# Reviewing a minibinder for a nucleotide-binding protein

The binder covers a surface of two parts on its target, a nucleotide-binding protein or one domain of it. One is an exposed β-strand edge, which the binder's third strand pairs with and its fourth helix flanks. The other is a largely hydrophobic patch under the binder's third helix.

Target: MDRNAKLPETEEGTILFNTDPIIIKHHYEVDYLHSYAQDSPFFVGLTKGKLMGSHCTGCGRRYATPRGHCMECGEPTEWVELPGEGRVHTFTTCHFGGEAFLKETPFTLIMVEFDGVDTLFLSRLIGATPEEVKIGMPVRARFLRNCKFKPTDVYFVPM

Starting 75-residue binder: GRESFYLPSAEVKKEEKNGKTYYVLSVNVPEDIKFLRDLSDLEKRLMMDLLGDHVVLVFPSEETLEKFIESFRRQ

In silico complex, binder last:
């Protein structure tokens, strides 16, 4: 049995198994149009190095993760730029997590607290060892240069 | 309220390594996220991108664990 024999190639695929019937690997892909609809300004902000949140037009409550309407009073919100710097409210080490970040596990997750903002932002912390991370530690937002239009295009680093 | 604190799939385990105590939280995120009905669509996307379906989080102290769990009360 020749273990190094090349498998036949066809225009649309490679024969993977010499069976009856044969098995052929065939590549298929399709593009889909996607819109974040009402959340689009958040993602546009990320391309400009801005973390966009929500400000309630009724009671003034500010959300680090944007929402269309206030959870306290029900009034519509408007977009507001968040501070680019914050503090670690709490942190953890993620050992198993999202598929896009599995190769980076274990990695540090933080809840970021911003001055003047009433809710927390879940993100990654890059550039500190687990032993260096502490509650209250100052951190700064950073943005991927080659954006993927995902909410994880923003991450944080120690100041 | 207390509903934002409820995580029915969550398990917390104390572990010791090199003389230090750690708190290990295991969560089935899709099952628990539907009990967090105050989350925005964007917040849910962020959680799914970072945490995925099954997440294991290790906390170096009870304080960090309690603050993390408490943050799910925020709406």
């Amino acid at each position: 049995m020749d273990r190094n024999a090349k498998l036949p190639e066809t225009e649309e695929g490679t024969i993977l198994f010499n069976t009856d019937p044969i098995i052929i690997k065939h590549h298929y892909e399709v593009d889909y149009l996607h819109s974040y609809a009402q959340d689009s300004p958040f993602f546009v902000g990320l391309t400009k190095g801005k973390l966009m949140g929500s400000h309630c037009t009724g009671c003034g409550r500010r959300y680090a993760t944007p929402r269309g309407h206030c959870m306290e009073c029900g009034e519509p919100t408007e977009w507001v730029e968040l501070p680019g710097e914050g503090r670690v409210h709490t942190f953890t080490t993620c050992h198993f997590g999202g598929e896009a970040f599995l190769k980076e596990t274990p990695f540090t997750l933080i809840m970021v607290e911003f001055d003047g903002v009433d809710t927390l932002f879940l993100s990654r912390l890059i550039g500190a060892t687990p032993e260096e991370v502490k509650i209250g530690m100052p951190v700064r937002a950073r943005f991927l240069r080659n954006c993927k239009f995902k909410p994880t295009d923003v991450y944080f680093v120690p100041m | 309220g207390r509903e934002s604190f409820y995580l029915p799939s969550a398990e917390v385990k104390k572990e010791e390594k090199n003389g230090k105590t750690y708190y290990v939280l295991s969560v089935n995120v899709p099952e628990d996220i539907k009990f967090l009905r105050d989350l925005s669509d964007l917040e849910k996307r962020l959680m799914m991108d970072l945490l995925g379906d099954h997440v294991v989080l290790v906390f170096p102290s009870e304080e960090t664990l309690e603050k993390f769990i408490e943050s799910f009360r925020r709406q």

Every structure and binding outcome here is computed, and none has been measured. Each variant is built on and compared with the incumbent, the best design so far. Substitutions are in the binder, and the residues they contact are the target's.

## V58F and F59N

Both positions lie in the pairing strand. Val58 makes backbone hydrogen bonds with the target's Thr92 and Thr93 and touches His95, while Phe59 rests against Phe91 and Thr92. The variant is far less likely to bind, by the model. It has no reliable placement, so its contacts offer no explanation, though losing the ring at 59 is a plausible cause.

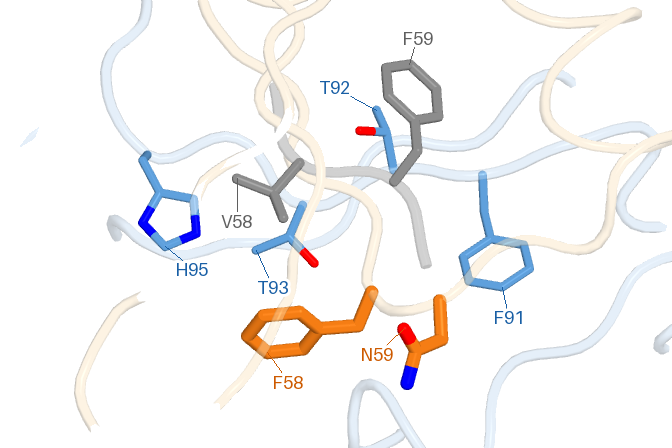
V58F and F59N laid onto the earlier pose near Phe91, Thr92, Thr93 and His95, with old side chains gray, new ones orange and target residues blue. In every panel, a dashed line is a polar contact in that particular model; the text counts only contacts that most of the models share.

## E43D, L50Y and K67R

In the third helix, Glu43 touches the target's Thr65, while Leu50 bonds backbone to backbone with Gly98 and sits among Phe101, Leu109, Leu122, Arg124 and Thr152. Lys67, in the fourth helix, meets Thr90 and Ile135. Predicted affinity hardly moves, and the starting design stays.

Asp43 hydrogen-bonds to Thr65 and forms a salt bridge with the target's Arg67. Tyr50 also reaches Phe107 and Ser123, and the binder's new Arg67 bonds to His89. Hydrogen bonds lost at binder positions 38, 40 and 51 may offset these gains.

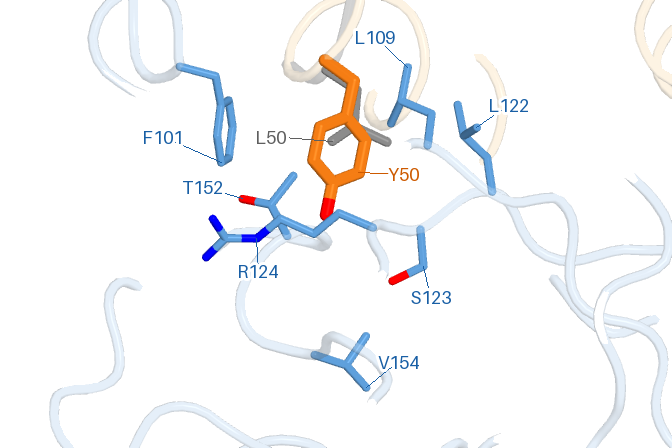
L50Y among the target's Phe101, Leu109, Leu122 and Arg124.

## V58E and E63R

Val58 pairs with the target strand beside His95, and Glu63, in the fourth helix, touches Ile135. The variant is expected to bind about as well as the incumbent and is not kept. Glu58 preserves the pairing and hydrogen-bonds to His95, while Arg63 still meets Ile135. Position 58 probably accepts a charge because it binds chiefly through its backbone.

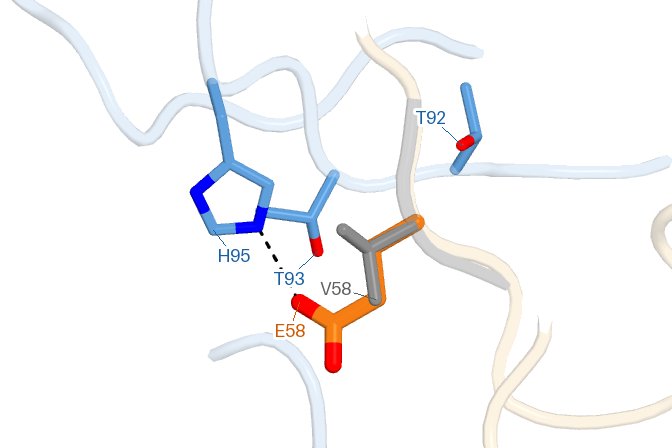
V58E beside the target's Thr92, Thr93 and His95.

## L42K, G52L and K67L

Leu42, in the third helix, nestles against the target's Phe42, Phe43, Thr65, Pro66 and Pro151. Loop residue Gly52 grazes Gly97 and Gly98, and Lys67 meets Thr90 and Ile135. Predicted affinity falls sharply.

Lys42 loses Phe43 and Pro151, Leu52 presses on Gly98, and Leu67 trades Ile135 for His89. The binder's Leu51 also loses its bond to Gly98. A charge in the hydrophobic patch is a likely cost, although either companion substitution could contribute.

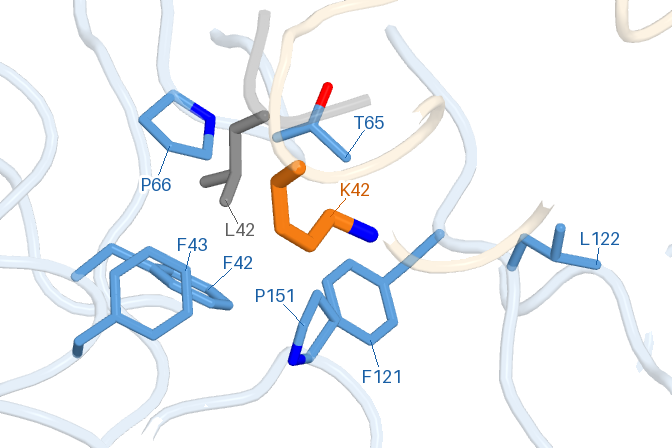
L42K near the target's Phe42, Phe43, Pro66 and Pro151.

## R45Q and K67R

Arg45, in the third helix, lies against the target's Tyr36 and Pro151, and Lys67 against Thr90 and Ile135. This pair is more likely to bind, by the model, and becomes the incumbent.

Gln45 retains only Pro151. The binder's Arg67 keeps lysine's contacts and hydrogen-bonds to both the backbone and side chain of His89, as suits a guanidinium group with several donors. That may help, but K67R also appeared in an unchanged variant, so neither substitution earns sole credit.

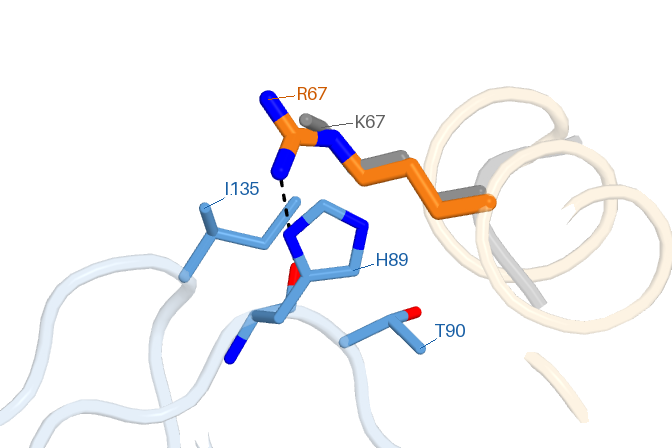
K67R beside the target's His89, Thr90 and Ile135.

## D38H, E43Q and F59R

In the new incumbent, loop residue Asp38 and helical Glu43 both form salt bridges with the target's Arg67. Phe59 covers Phe91 and Thr92. The result is expected to be a much weaker binder.

His38 and Gln43 still hydrogen-bond to that arginine, but the charge pairing is gone, and Arg59 finds no lasting partner. Both replacements of Phe59 accompany large setbacks, which suggests that its ring matters, though neither is tested alone.

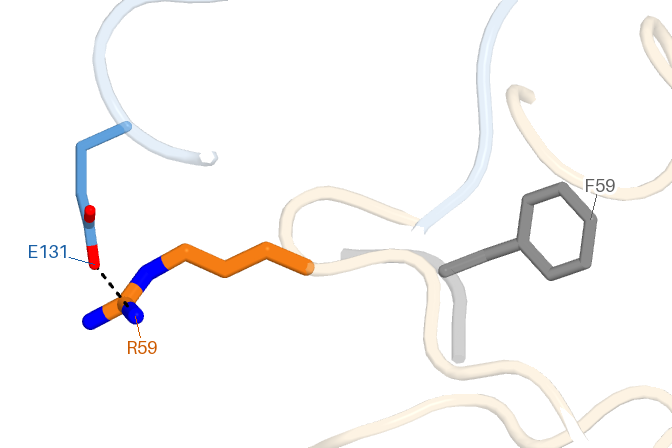
F59R with the target's Glu131, the old binder laid onto the new pose.

## L46V and L51I

Within the third helix, Leu46 contacts the target's Phe121, Leu122 and Pro151, and Leu51 bonds through its backbone to Gly98. Predicted affinity falls. Ile51 keeps that bond, but the shorter Val46 no longer reaches Phe121. Both new residues are also β-branched, which tends to suit helices less well than leucine.

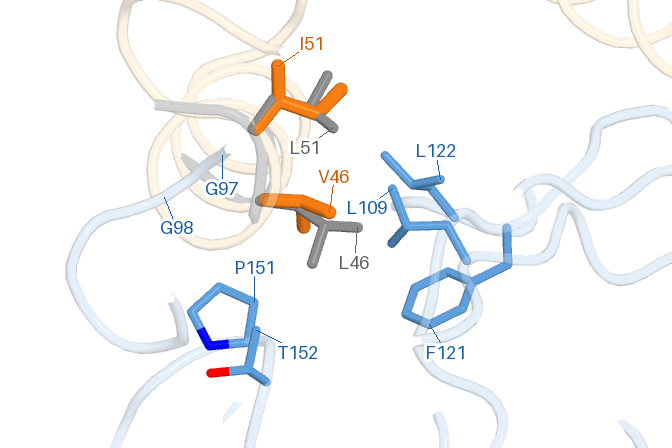
L46V and L51I near the target's Gly98, Phe121, Leu122 and Pro151.

## L42I, E43D and L50Y

Leu42 occupies the patch at the target's Phe42 and Phe43, Glu43 meets Thr65 and Arg67, and Leu50 lies between Phe101 and Leu122. The model finds binding about equally likely, so the incumbent holds.

Ile42 keeps leucine's contacts and touches Pro151, consistent with a site that accepts similarly sized aliphatic groups. Asp43 again bonds to Thr65, and Tyr50 again extends to Phe107 and Ser123. The binder's Asp41 now lies near the target's Asp39, a possible offsetting repulsion.

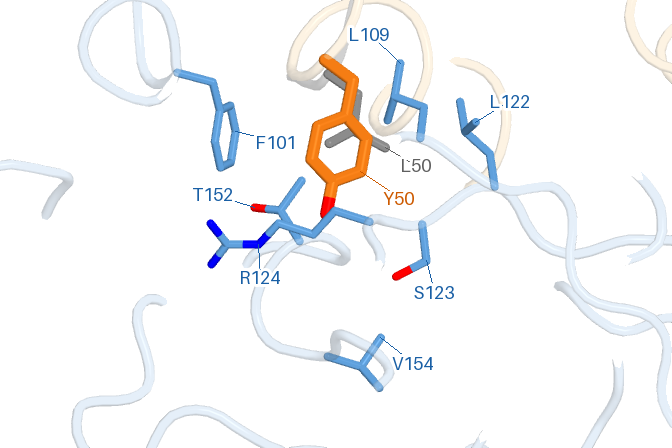
L50Y with the target's Phe101, Leu122, Ser123 and Arg124.

## D49E and L50G

Asp49, in the third helix, only brushes the target around Lys150 to Thr152, whereas Leu50 fills the neighbouring pocket. Binding becomes far less likely, by the model.

Glu49 gains a salt bridge with Lys150, but Gly50 loses the pocket contacts and the Gly98 bond. The binder's Val56 also parts from Phe96. An emptied pocket and a more flexible helix probably outweigh the new charge pair.

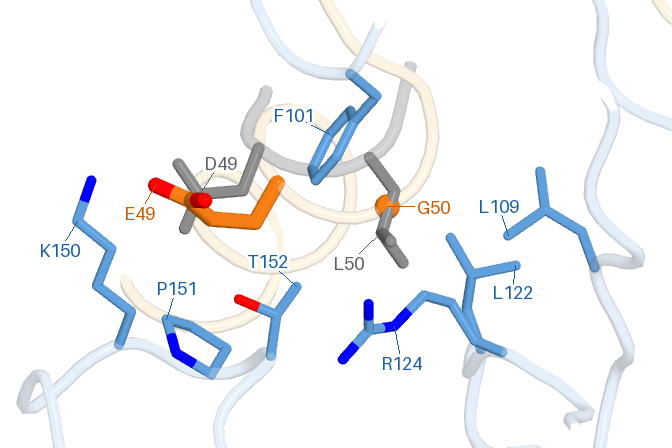
L50G and D49E near the target's Phe101, Leu109, Leu122 and Lys150.

## Q45L, M47F and L51I

Along the third helix, Gln45 touches the target's Pro151, Met47 skims Leu122, and Leu51 bonds to Gly98. A steep fall in predicted affinity follows. The model cannot place this variant with confidence, leaving the cause unexplained.

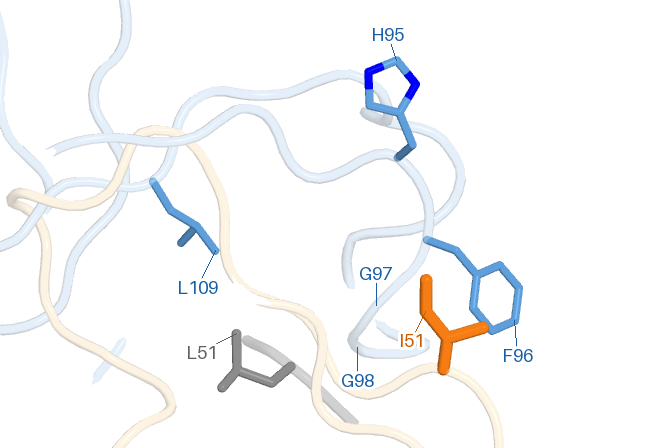
L51I laid onto the earlier pose near the target's Phe96, Gly97, Gly98 and Leu109.

## L42W, L46I and F68T

Leu42 and Leu46 share the hydrophobic patch, while Phe68, in the fourth helix, covers the target's Thr90, Thr92 and Met111. This combination is expected to be a far weaker binder.

Trp42 bonds to Asp39 but leaves Thr65, and the binder's Ser40 loses Pro66 and Arg67. Ile46 retains leucine's partners. Thr68 hydrogen-bonds to Thr90 but gives up Thr92 and Met111. Excess bulk at 42 and lost hydrophobic cover at 68 are both plausible causes.

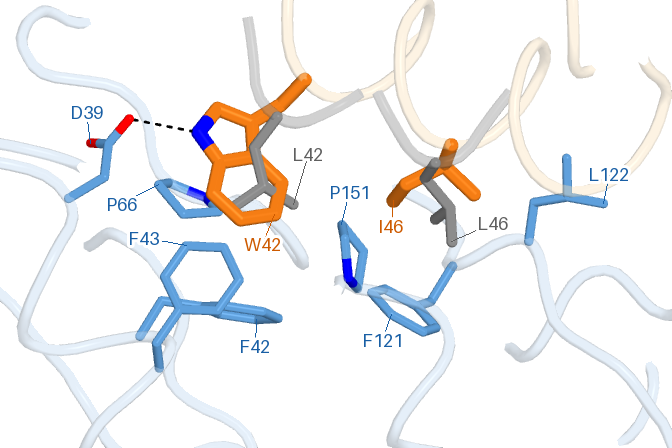
L42W and L46I near the target's Asp39, Phe42, Phe43 and Phe121.

## L57N and S71K

Leu57, in the pairing strand, rests on the target's Thr92 and Cys94, and Ser71, in the fourth helix, lightly touches Met111 and Leu120. By the model, the variant is less likely to bind. Asn57 keeps the same neighbours and Lys71 leans on Met111, so the contacts explain little. Burying polar groups here may be costly.

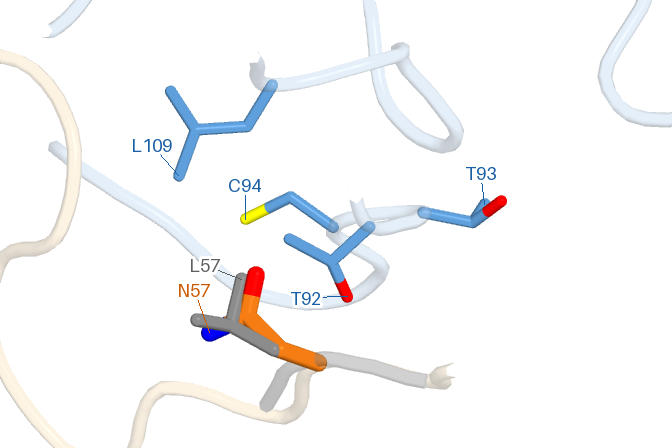
L57N near the target's Thr92, Cys94 and Leu109, the old binder laid onto the new pose.

## Q45Y, L50E and L51E

Gln45 touches the target's Pro151, Leu50 fills its pocket, and both Leu50 and Leu51 bond to Gly98. Predicted affinity drops steeply. The binder shifts, Tyr45 merely grazes Phe101 and Arg124, and neither glutamate holds a contact. Carboxylates probably fit this largely nonpolar site poorly.

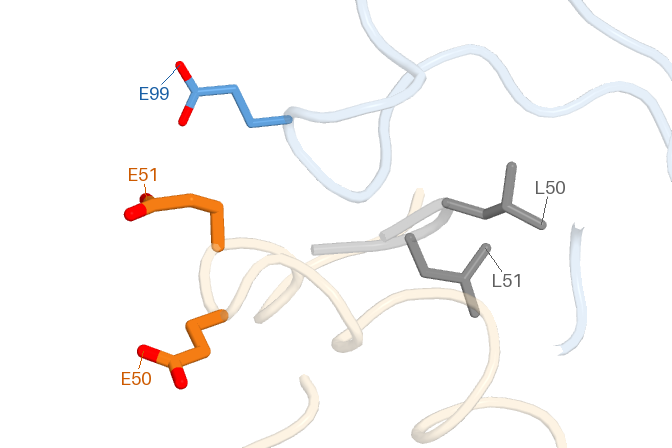
L50E and L51E with the target's Glu99, the old binder laid onto the new pose.

## E43D, L50Y and V55A

Glu43 meets the target's Thr65 and Arg67, Leu50 occupies the pocket, and Val55, in the pairing strand, skims Cys94, Phe96 and Gly97. The variant is expected to be a stronger binder and takes over as incumbent.

Asp43 and Tyr50 repeat their added contacts, Ala55 stays peripheral, and the binder's Gln75 gains hydrogen bonds to the target's Arg67 and Leu120. E43D and L50Y twice brought no net change with other companions. The smaller Ala55 may let them settle better, but no variant isolates it.

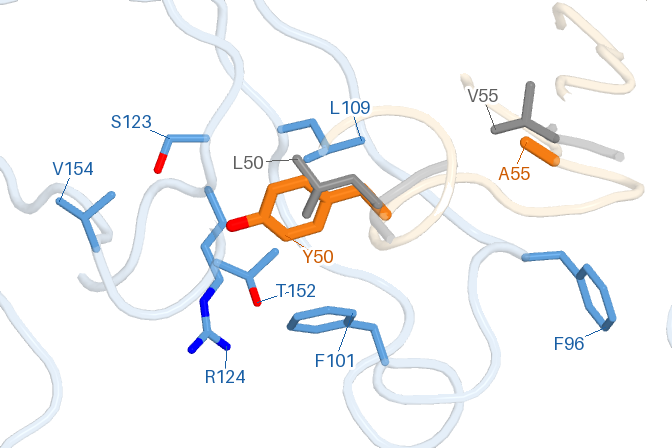
L50Y and V55A near the target's Phe96, Phe101, Leu109 and Arg124.

## A55V and F68Y

Ala55 has only glancing contact with the target's Phe96 and Gly97, while Phe68 lies on Thr90 and Met111. Predicted affinity declines. Val55 presses against Gly97, Tyr68 scarcely reaches Thr90, and Met111 loses both this ring and the binder's Phe72. The added hydroxyl may disturb that cluster, though restoring valine could also contribute.

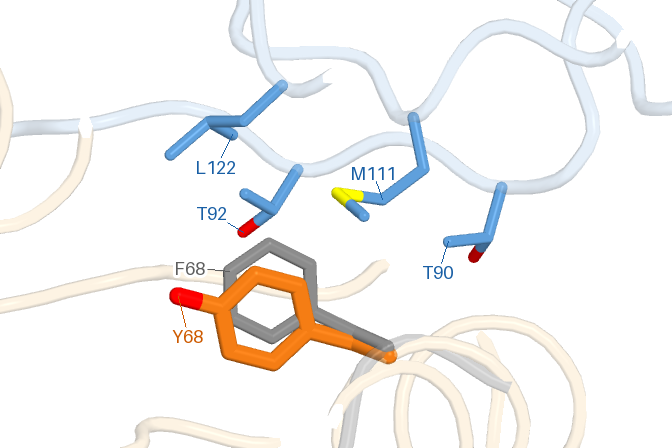
F68Y near the target's Thr90, Thr92 and Met111.

## L46Y and Q75R

Leu46 contacts the target's Phe121, Leu122 and Pro151, and terminal Gln75 bonds to Arg67 and Leu120. The model rates this variant less likely to bind. Tyr46 exchanges Leu122 for Thr65, Arg75 loses glutamine's hydrogen bonds, and the binder's Asp43 loses its salt bridge. Either substitution could be responsible.

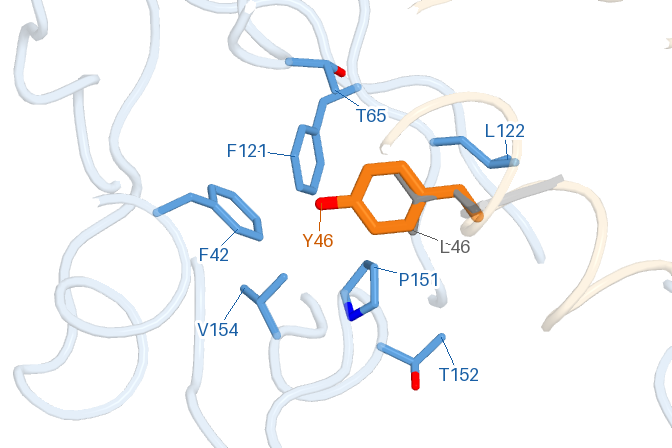
L46Y among the target's Thr65, Phe121, Leu122 and Pro151.

## The resulting design

The best design carries E43D, R45Q, L50Y, V55A and K67R. Its modelled interface is confident, and it is predicted to bind more strongly than the start.

Its sequence: GRESFYLPSAEVKKEEKNGKTYYVLSVNVPEDIKFLRDLSDLDKQLMMDYLGDHAVLVFPSEETLERFIESFRRQ

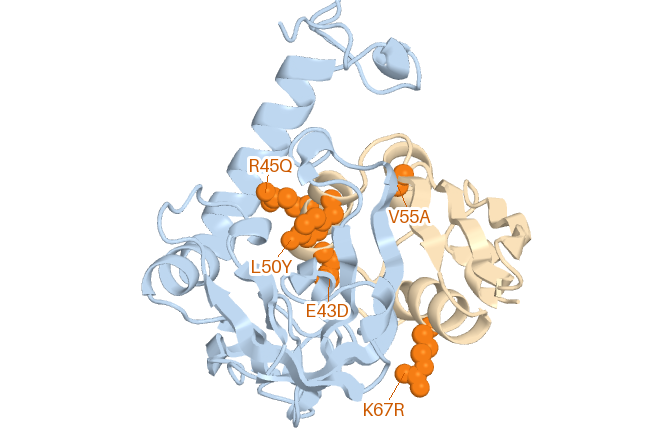
The final complex, with the target pale blue, the binder pale orange and side chains changed from the start as orange spheres.

## What this target wants

The predictions favor a binder strand at 56 to 58 that pairs with the target's edge, flanked by nonpolar Leu57 and aromatic Phe59. On the binder's third helix, they favor leucine or isoleucine at 42, leucine at 46, and tyrosine or leucine at 50. On the fourth, they favor Phe68 against the target's Met111.

Around this core, the best predicted combination has an acid at 43 facing the target's Arg67, glutamine at 45, alanine at 55, and arginine at 67 reaching the target's His89. Binder positions 58 and 63 appear tolerant of charge.

Since substitutions always come in groups, these preferences are inferences. The predictions argue against charges at 42 or 50, emptying the pocket at 50, large rings at 42 or 46, and more polar replacements at 57, 59 or 68. An added hydrogen bond or salt bridge does not appear to repay lost hydrophobic contact.